# A nanobody against a protein adenylyltransferase

This site on a protein adenylyltransferase poses a mixed chemical problem. Hydrophobic side chains from helices and strands lie beside charged residues and exposed backbone, so a binder has to cover nonpolar surface while leaving polar groups with either water or a hydrogen-bond partner.

Target sequence: MNDRIEIAKKFAKTIKSDDIKLIMLFGSVARGEDTEESDIDILIVSPNADDLRYKINRIAVDIILEKDEVISPHLMTEEHFNKTKNNPFLTNVLNEGVVIG

Starting nanobody (VHH): EVQLVESGGGLVQPGRSLTLSCAASGFDISDALPTWYRQAPGKQRELVAFIYKDFKHYADSVKGRFTISRDNAKNSIYLQMNSLRPEDTALYYCAAQEDLEEDTTENVRYWGQGTQVTVSS

The two are predicted to dock like this:
């Protein structure tokens, strides 16, 4: 059965720190439309997104190896998130996404 | 029972200010993502601002004019609206989404009934 939401919550708990301001699950999993081939799409907002990229990507790979599920992390700085104009991606994430951290 | 109750709307002249309030009950807004939305007649609902812990976000159309804030002791959020324009006329909604906890698997979003803001001469 599909337990991707629980995998996403575990991922969020693993990466959670004072340095991360918002973690949102989005995409087909958040809409309840996922299939077995669907990625788990996660937005991560941090002022230090570039510094965190390697660590977060490593944790995502560990989940692929352990659970055979693909986490697709989307890292974004706080500045970029707040200055993005007419961004259909962020509009969709905010309207349909699920806060997980 | 979860409730979100908006107040503070009204009719104001362009250039004036209003403060909207949203009182939450039945859940703790400090563990949630409170958001202000607005909807003008015949338009789609649009996000105005949200606050998550210390992180704030604003729509481009309101940046520099509106400020979102939170009072956790009163379980309330606020929207300070300065330099109001006729295009800010809308029904303003407070909404909140709780963080998913380990034993919660559903996205639960609560909505208020809205408070009308009308900016006109």
């Amino acid at each position: 059965m599909n337990d991707r939401i629980e995998i996403a919550k575990k991922f969020a708990k693993t990466i959670k720190s004072d340095d991360i301001k918002l973690i949102m699950l989005f995409g087909s999993v958040a809409r309840g439309e996922d299939t077995e081939e669907s990625d788990i799409d996660i937005l991560i907002v941090s002022p230090n997104a570039d510094d965190l990229r390697y660590k977060i990507n490593r944790i995502a790979v560990d989940i692929i190896l352990e659970k055979d599920e693909v986490i697709s992390p989307h890292l974004m700085t706080e500045e970029h998130f707040n200055k993005t104009k007419n961004n259909p991606f962020l509009t969709n994430v905010l309207n349909e996404g699920v806060v997980i951290g | 029972e979860v409730q979100l109750v908006e107040s503070g709307g009204g009719l104001v002249q362009p250039g004036r200010s209003l403060t909207l309030s949203c009182a939450a009950s039945g859940f703790d807004i400090s563990d949630a993502l409170p958001t202000w939305y607005r909807q003008a007649p015949g338009k789609q609902r649009e996000l105005v601002a949200f606050i998550y812990k210390d992180f704030k976000h604003y729509a481009d159309s309101v940046k520099g004019r509106f400020t979102i804030s939170r009072d956790n002791a009163k379980n309330s959020i606020y929207l300070q609206m300065n330099s109001l324009r006729p295009e800010d006329t809308a029904l303003y909604y407070c909404a909140a989404q709780e963080d998913l906890e380990e034993d919660t698997t559903e996205n639960v979003r609560y909505w208020g009934q809205g408070t009308q803001v009308t900016v006109s001469s």

Every structure and outcome here is a computational prediction, and no binding has been measured. Numbering is sequential along each chain and follows no antibody scheme.

At the start, the nanobody's second binding loop, CDR2, covers target Leu22, Val45, Phe81 and Leu94. CDR3 follows the target strand around Val98 and Val99 and reaches the helix bearing Lys9 and Lys13.

## The CDR2 aromatics and their CDR3 neighbours

Trial 1 puts glutamate in place of Tyr52 in CDR2, and the variant scores below the starting design. The tyrosine lies against target Leu22, Val99 and Gly101 and hydrogen-bonds to the Gly101 backbone. With glutamate, no reliable complex is predicted. A carboxylate is probably a poor substitute for a ring on this nonpolar patch.

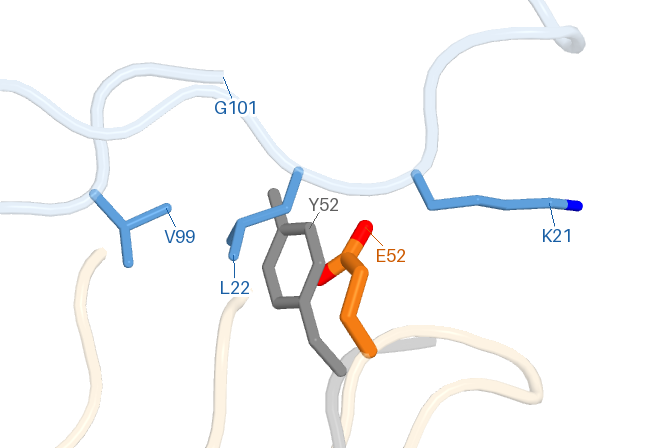
Glutamate in place of binder Tyr52, with the old side chain gray, the new one orange, and target Lys21, Leu22, Val99 and Gly101 blue. Throughout, dashed lines are the polar contacts of just the one model drawn; the description keeps to bonds found in a majority of the models.

Trial 2 combines arginine in place of Phe55 in CDR2 with leucine in place of Glu101 in CDR3, and it ranks lower than the start. Phe55 sits among target Lys21, Leu22, Val45, Glu78 and Phe81, while the Glu101 backbone bonds to target Lys9. The variant cannot be placed with confidence. Charge in a hydrophobic seat is a plausible cause, though neither replacement is tested alone.

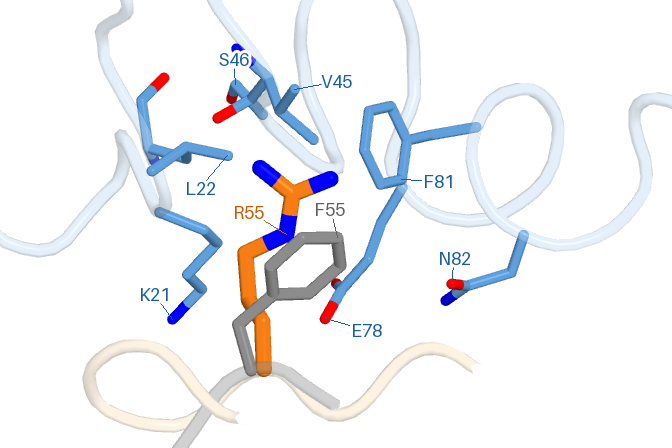
Arginine in place of binder Phe55, laid onto the earlier design's pose near target Leu22, Val45, Glu78 and Phe81.

Trial 3 has asparagine in place of Tyr52 and, in CDR3, aspartate in place of Glu98, arginine in place of Asp99 and glycine in place of Thr104. It also scores below the start. Originally binder Tyr52 and Asp99 rest on target Val99, Glu98 grazes it, and the Thr104 backbone bonds to target Lys9. The new contacts are uncertain, but trial 1 makes the missing tyrosine a reasonable suspect.

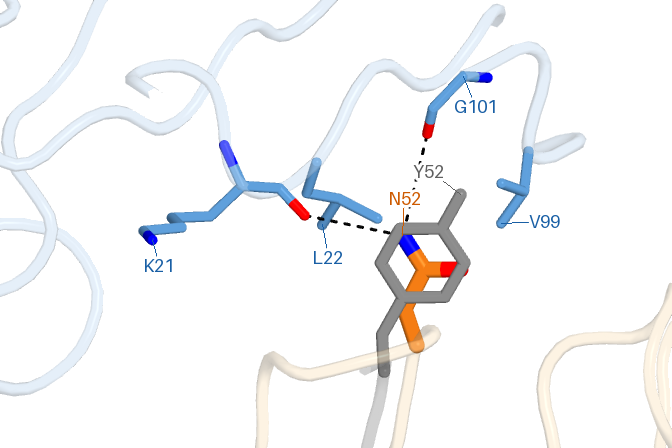
Asparagine in place of binder Tyr52, beside target Lys21, Leu22, Val99 and Gly101.

With phenylalanine in place of His57 in CDR2, trial 4 ranks higher than the start and becomes the current lead. Histidine touches target Phe81 and hydrogen-bonds to target Asn82. Phenylalanine gives up that bond and leans on both residues, which suggests that a nonpolar ring is worth more against this helix than the polar contact.

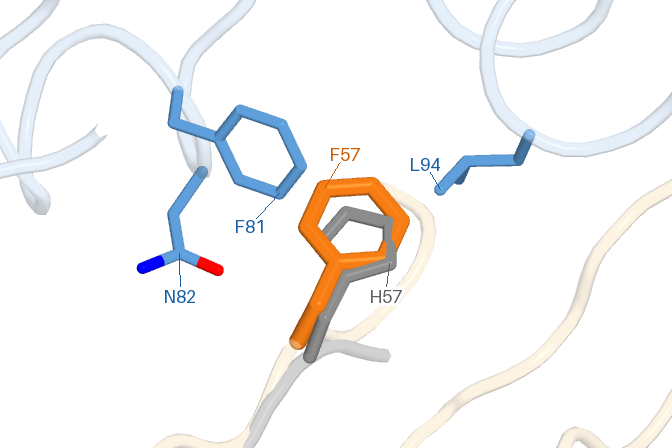
Phenylalanine in place of binder His57, with target Phe81, Asn82 and Leu94.

## The strand edge and the helical patch

In trial 5, proline in place of Asn107 in CDR3 scores below the current lead. Asparagine rests against target Val98, and the proline variant has no dependable arrangement on the target. Proline restricts the backbone, which this version of the loop may not accommodate, but the contacts do not establish a cause.

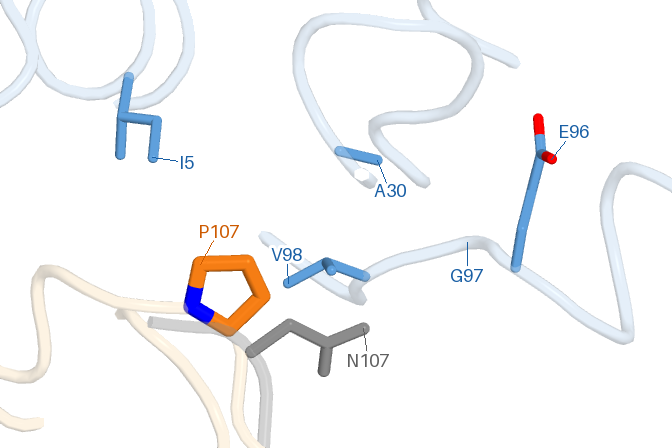
Proline in place of binder Asn107, near target Ile5, Glu96, Gly97 and Val98.

Trial 6 gives the binder leucine in place of Phe55 and isoleucine in place of Asp99. It scores above the current lead, and both are carried forward. Leucine keeps the ring's contacts with target Val45, Glu78 and Phe81 and, relative to that lead, trades Lys21 for Leu22. Isoleucine extends the aspartate's contact with target Val99 to Ile100, and the binder's Glu102 backbone gains a bond to target Lys9. Better nonpolar coverage may explain the gain, which belongs to the pair.

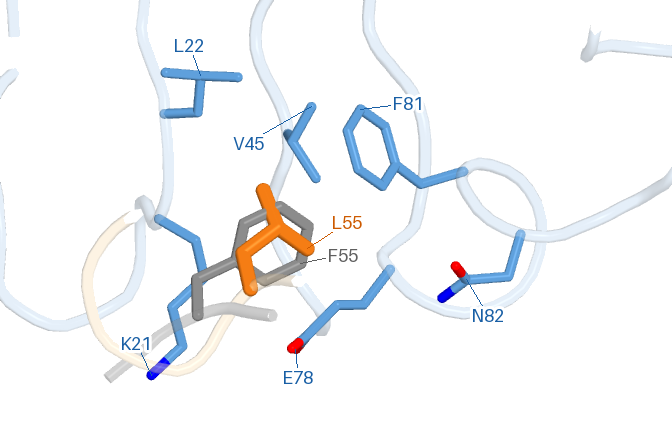
Leucine in place of binder Phe55, among target Lys21, Leu22, Val45, Glu78 and Phe81.

Valine in place of Tyr52 and methionine in place of Asn107 make up trial 7, which ranks far lower than the current lead. Methionine meets target Val98 as asparagine does. Valine still reaches target Leu22 but loses both the contact and the hydrogen bond with target Gly101. This points to the short side chain at binder position 52, although methionine may contribute.

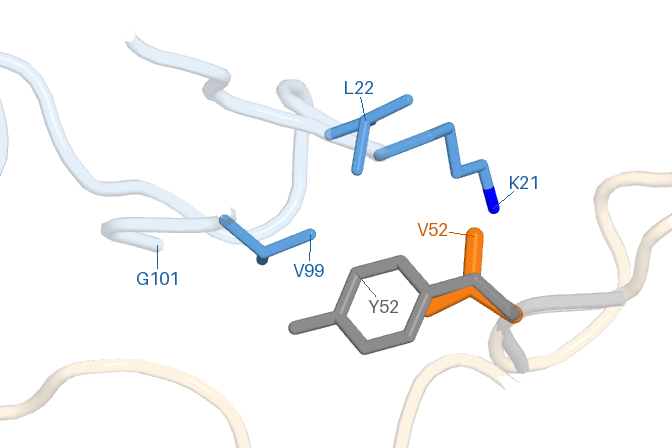
Valine in place of binder Tyr52, with target Lys21, Leu22, Val99 and Gly101.

Trial 8 pairs arginine in place of Lys53 in CDR2 with proline in place of Asn107. It ranks higher and takes over as the current lead. Arginine brushes target Lys21 and Gly101, where lysine has no lasting contact, and proline stays against target Val98. Binder framework Tyr37 gains a hydrogen bond to target Asn95, while Tyr52 loses its packing against target Gly101. Given trial 5, proline's effect may depend on the trial 6 replacements, or arginine may outweigh its cost.

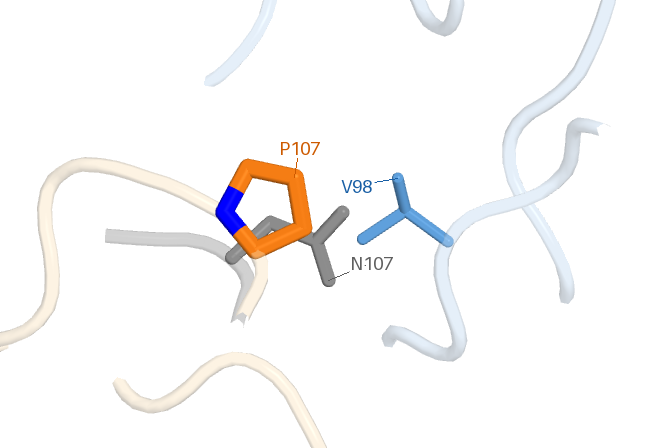
Proline in place of binder Asn107, next to target Val98.

Trial 9, valine in place of binder Phe57, scores below the current lead. By now the ring spans target Phe81, Asn87, Leu90, Thr91 and Leu94, whereas valine reaches only Phe81. Read with trial 4, this suggests that the position needs size as well as nonpolar character.

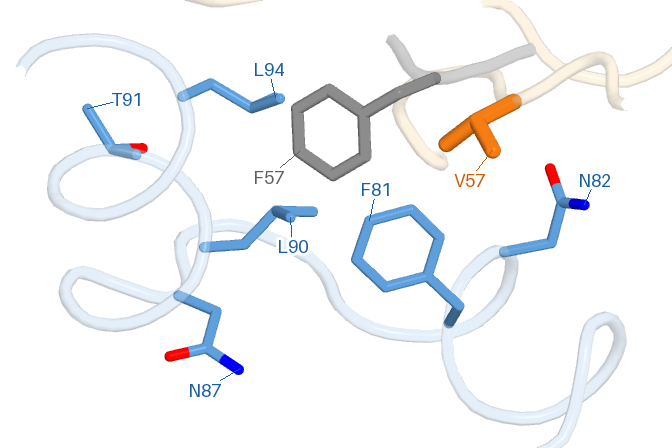
Valine in place of binder Phe57, with target Phe81, Asn87, Leu90, Thr91 and Leu94.

## CDR3 along the strand and the lysine-bearing helix

Trial 10 puts methionine in place of Gln97 and aspartate in place of Glu101, both in CDR3. It ranks about level with the current lead, which stays. Methionine keeps glutamine's contact with target Val98 and Val99 but loses its hydrogen bonds to the target backbone at Gly97 and Val99. Aspartate preserves the bond to target Lys9, which uses the binder's main chain. Nearby, binder Glu102 loses its own bond to Lys9 and settles against target Lys13. The glutamine's bonds appear replaceable.

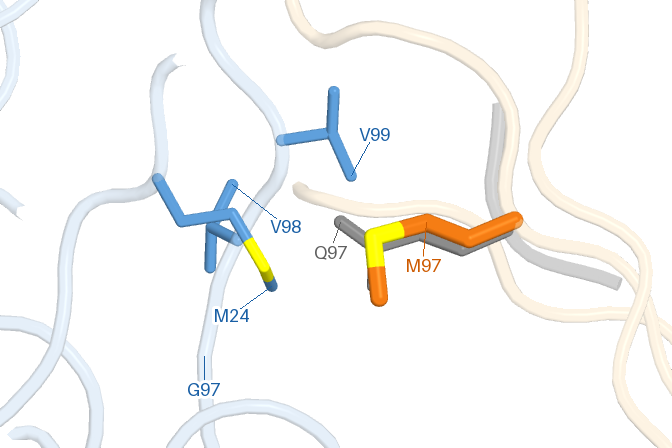
Methionine in place of binder Gln97, near target Met24, Gly97, Val98 and Val99.

Trial 11 brings asparagine in place of Asp31 and leucine in place of Pro34 in CDR1, with aspartate in place of Glu102 and proline in place of Thr105 in CDR3. The set scores above the current lead and is carried forward. Of these positions, only 102 holds a steady contact: aspartate keeps the salt bridge to target Lys13 but drops the backbone bond to Lys9. Binder Tyr52 regains its packing against target Gly101, while Phe50 leaves target Phe81 and Thr104 loses its bond to Lys9. These contacts do not explain the gain; altered loop shape is one possibility.

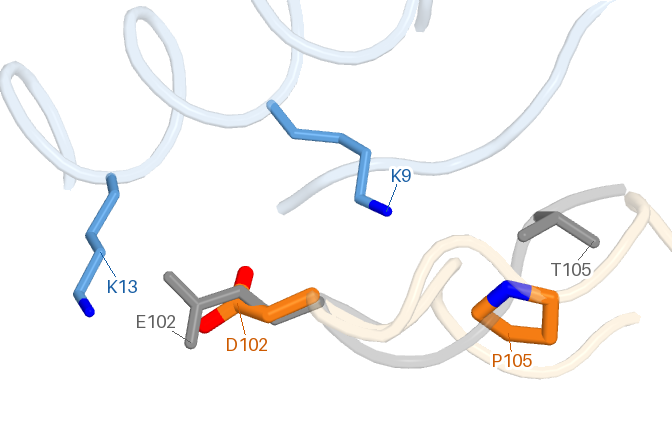
Aspartate in place of binder Glu102 and proline in place of Thr105, with target Lys9 and Lys13.

With aspartate in place of Glu101 and asparagine in place of Thr104, trial 12 scores about the same as the current lead and is not kept. Binder position 101 goes from a backbone hydrogen bond with target Lys9 to a glancing contact, and position 104 loses its faint touch on that lysine. These contacts seem to contribute little.

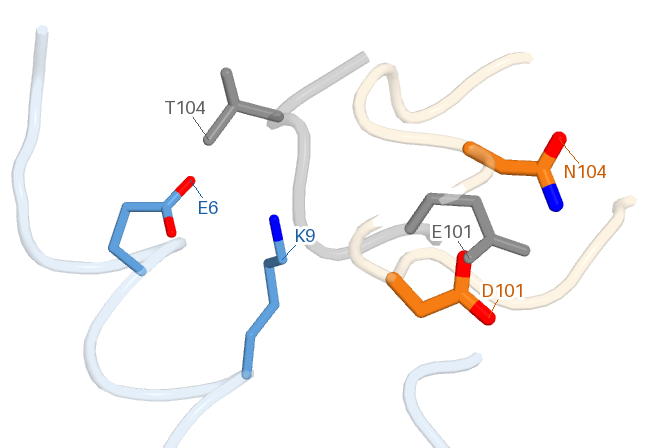
Aspartate in place of binder Glu101 and asparagine in place of Thr104, near target Glu6 and Lys9.

Trial 13 has threonine in place of Asp28 in CDR1 and lysine in place of Arg109 in CDR3. The ranking is essentially unchanged, so the current lead stands. Neither residue at binder position 28 engages the target steadily. Arginine hydrogen-bonds to the backbone of target Asn95 and Gly97, while lysine only skims Asn95. Competition from water may leave those bonds with little net value.

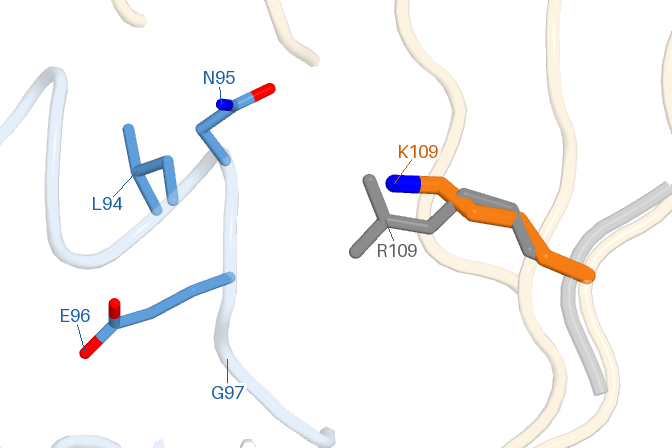
Lysine in place of binder Arg109, beside target Leu94, Asn95, Glu96 and Gly97.

In trial 14, leucine in place of binder Ile99 and threonine in place of Glu101 score on a par with the current lead and are not adopted. Leucine adds target Gly101 to the existing contacts with Val99 and Ile100, and threonine retains the backbone bond to target Lys9. Binder Leu33 and Phe50 pick up target Met24 and Phe81, respectively. The added contacts bring no evident benefit, and either aliphatic residue seems adequate at binder position 99.

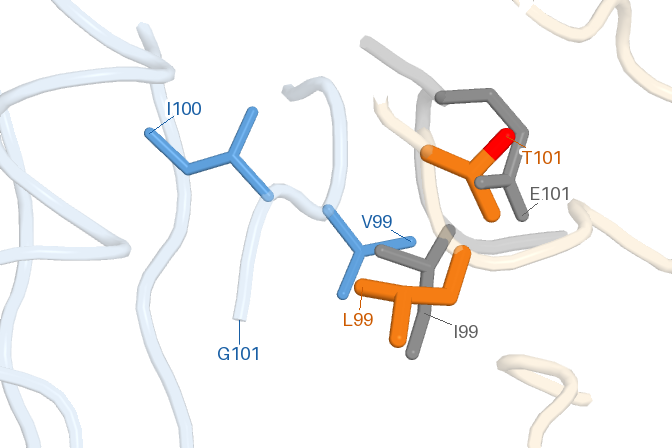
Leucine in place of binder Ile99 and threonine in place of Glu101, with target Val99, Ile100 and Gly101.

## The hydrophobic centre and the polar rim

Trial 15 puts arginine in place of Phe50 and serine in place of Ala59 in CDR2, with isoleucine in place of Thr104 and lysine in place of Arg109. It scores far below the current lead. In that lead, Phe50 covers target Leu94, Ala59 and Thr104 lightly touch target Asn87 and Lys9, respectively, and Arg109 bonds to the target backbone. The variant yields no trustworthy complex. Since other trials tolerate changes at 104 and 109, a charge against Leu94 is the likeliest cause, though it is not isolated.

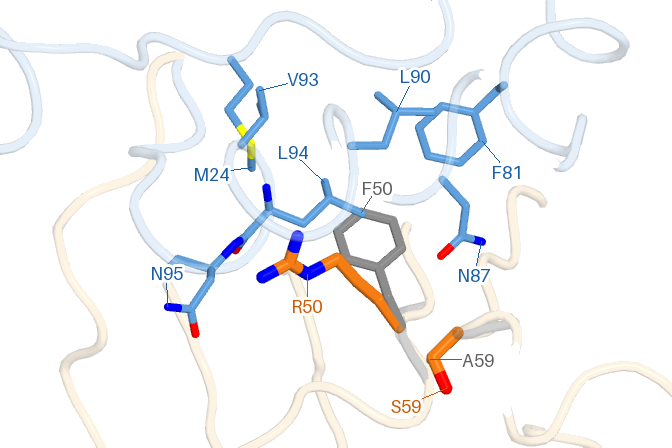
Arginine in place of binder Phe50 and serine in place of Ala59, laid onto the earlier design's pose near target Phe81, Asn87, Leu90 and Leu94.

Trial 16, glutamine in place of Asp103 in CDR3, ranks alongside the current lead without displacing it. Neither side chain makes a lasting contact with the target, which probably explains why removing the charge matters little.

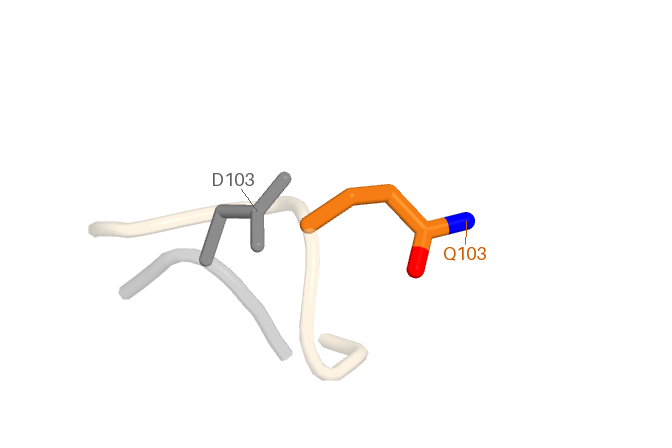
Glutamine in place of binder Asp103, with no target residue close enough to draw.

Trial 17 combines methionine in place of Gln97 with glutamate in place of Asp102. It scores much like the current lead, which is retained. Methionine again stays against target Val98 and Val99 without glutamine's hydrogen bonds. Glutamate keeps the salt bridge to target Lys13, and the binder backbone at 102 and 104 bonds to target Lys9 once more. Binder Leu33 gains target Met24, while Arg109 loses its bond to target Asn95. These shifts may be minor or may offset one another.

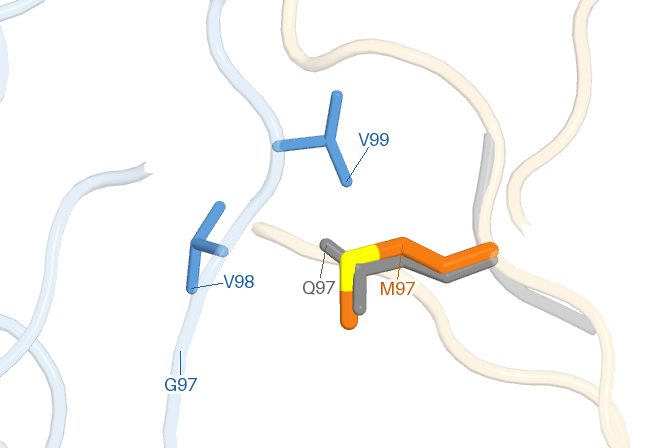
Methionine in place of binder Gln97, beside target Gly97, Val98 and Val99.

With asparagine in place of Leu55 in CDR2 and valine in place of Leu100 in CDR3, trial 18 ranks far lower than the current lead. Leu55 nestles among target Leu22, Val45, Glu78 and Phe81. Leu100 lies against target Lys9, Val98 and Ile100 and pairs its backbone with that of target Val99. The variant's placement is unresolved. An amide may suit the nonpolar seat poorly, and valine may be too short for its own, but the effects cannot be separated.

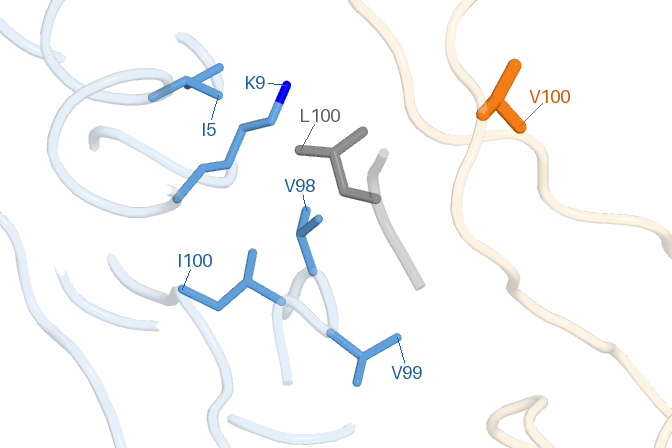
Valine in place of binder Leu100, laid onto the earlier design's pose near target Ile5, Lys9, Val98, Val99 and Ile100.

Trial 19 gives CDR3 proline in place of Glu98, aspartate in place of Glu101, phenylalanine in place of Thr104 and lysine in place of Arg109. It ranks about even with the current lead and is not kept. Proline grazes target Val99 as glutamate does. Binder positions 101 and 104 let go of target Lys9, lysine lacks arginine's bonds to the target backbone, and Asp102 loses its salt bridge to target Lys13. This tolerance suggests that the polar rim carries little of the interface.

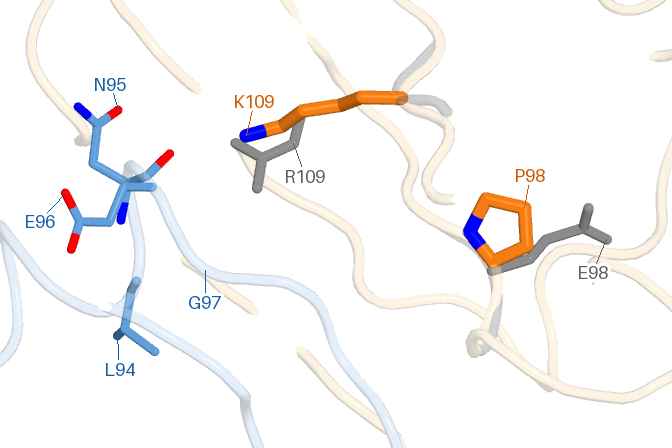
Lysine in place of binder Arg109 and proline in place of Glu98, with target Leu94, Asn95, Glu96 and Gly97.

## The whole interface

The best design comes from trial 11. It differs from the start by Asn31, Leu34, Arg53, Leu55, Phe57, Ile99, Asp102, Pro105 and Pro107. It ranks far higher than the starting nanobody, and its interface is predicted with moderate confidence.

Final nanobody: EVQLVESGGGLVQPGRSLTLSCAASGFDISNALLTWYRQAPGKQRELVAFIYRDLKFYADSVKGRFTISRDNAKNSIYLQMNSLRPEDTALYYCAAQEILEDDTPEPVRYWGQGTQVTVSS

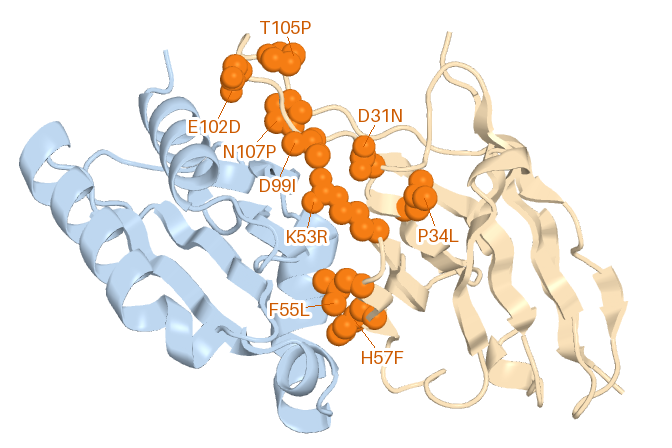
The whole final complex, with the target pale blue, the binder pale orange and the side chains that differ from the start as orange spheres.

The predictions favor a binder whose CDR2 covers the target's hydrophobic face. That means phenylalanine at 50 over target Leu94, tyrosine at 52 reaching from target Leu22 to the Gly101 backbone, a nonpolar residue such as leucine at 55 by target Val45 and Phe81, and a large nonpolar ring at 57. Single replacements support the choices at 52 and 57, while those at 50 and 55 are inferred from combined changes.

In CDR3, they favor isoleucine or leucine at 99 and keeping leucine at 100, with its backbone paired to the target strand. Binder position 97 accepts glutamine or methionine, and proline at 107 is supported only in combination with other replacements. Positions 98, 101 to 104 and 109 tolerate change, even at the cost of a hydrogen bond or salt bridge. For predicted binding, the changes to avoid are charged or small polar side chains in the hydrophobic seats, and side chains too short to span them.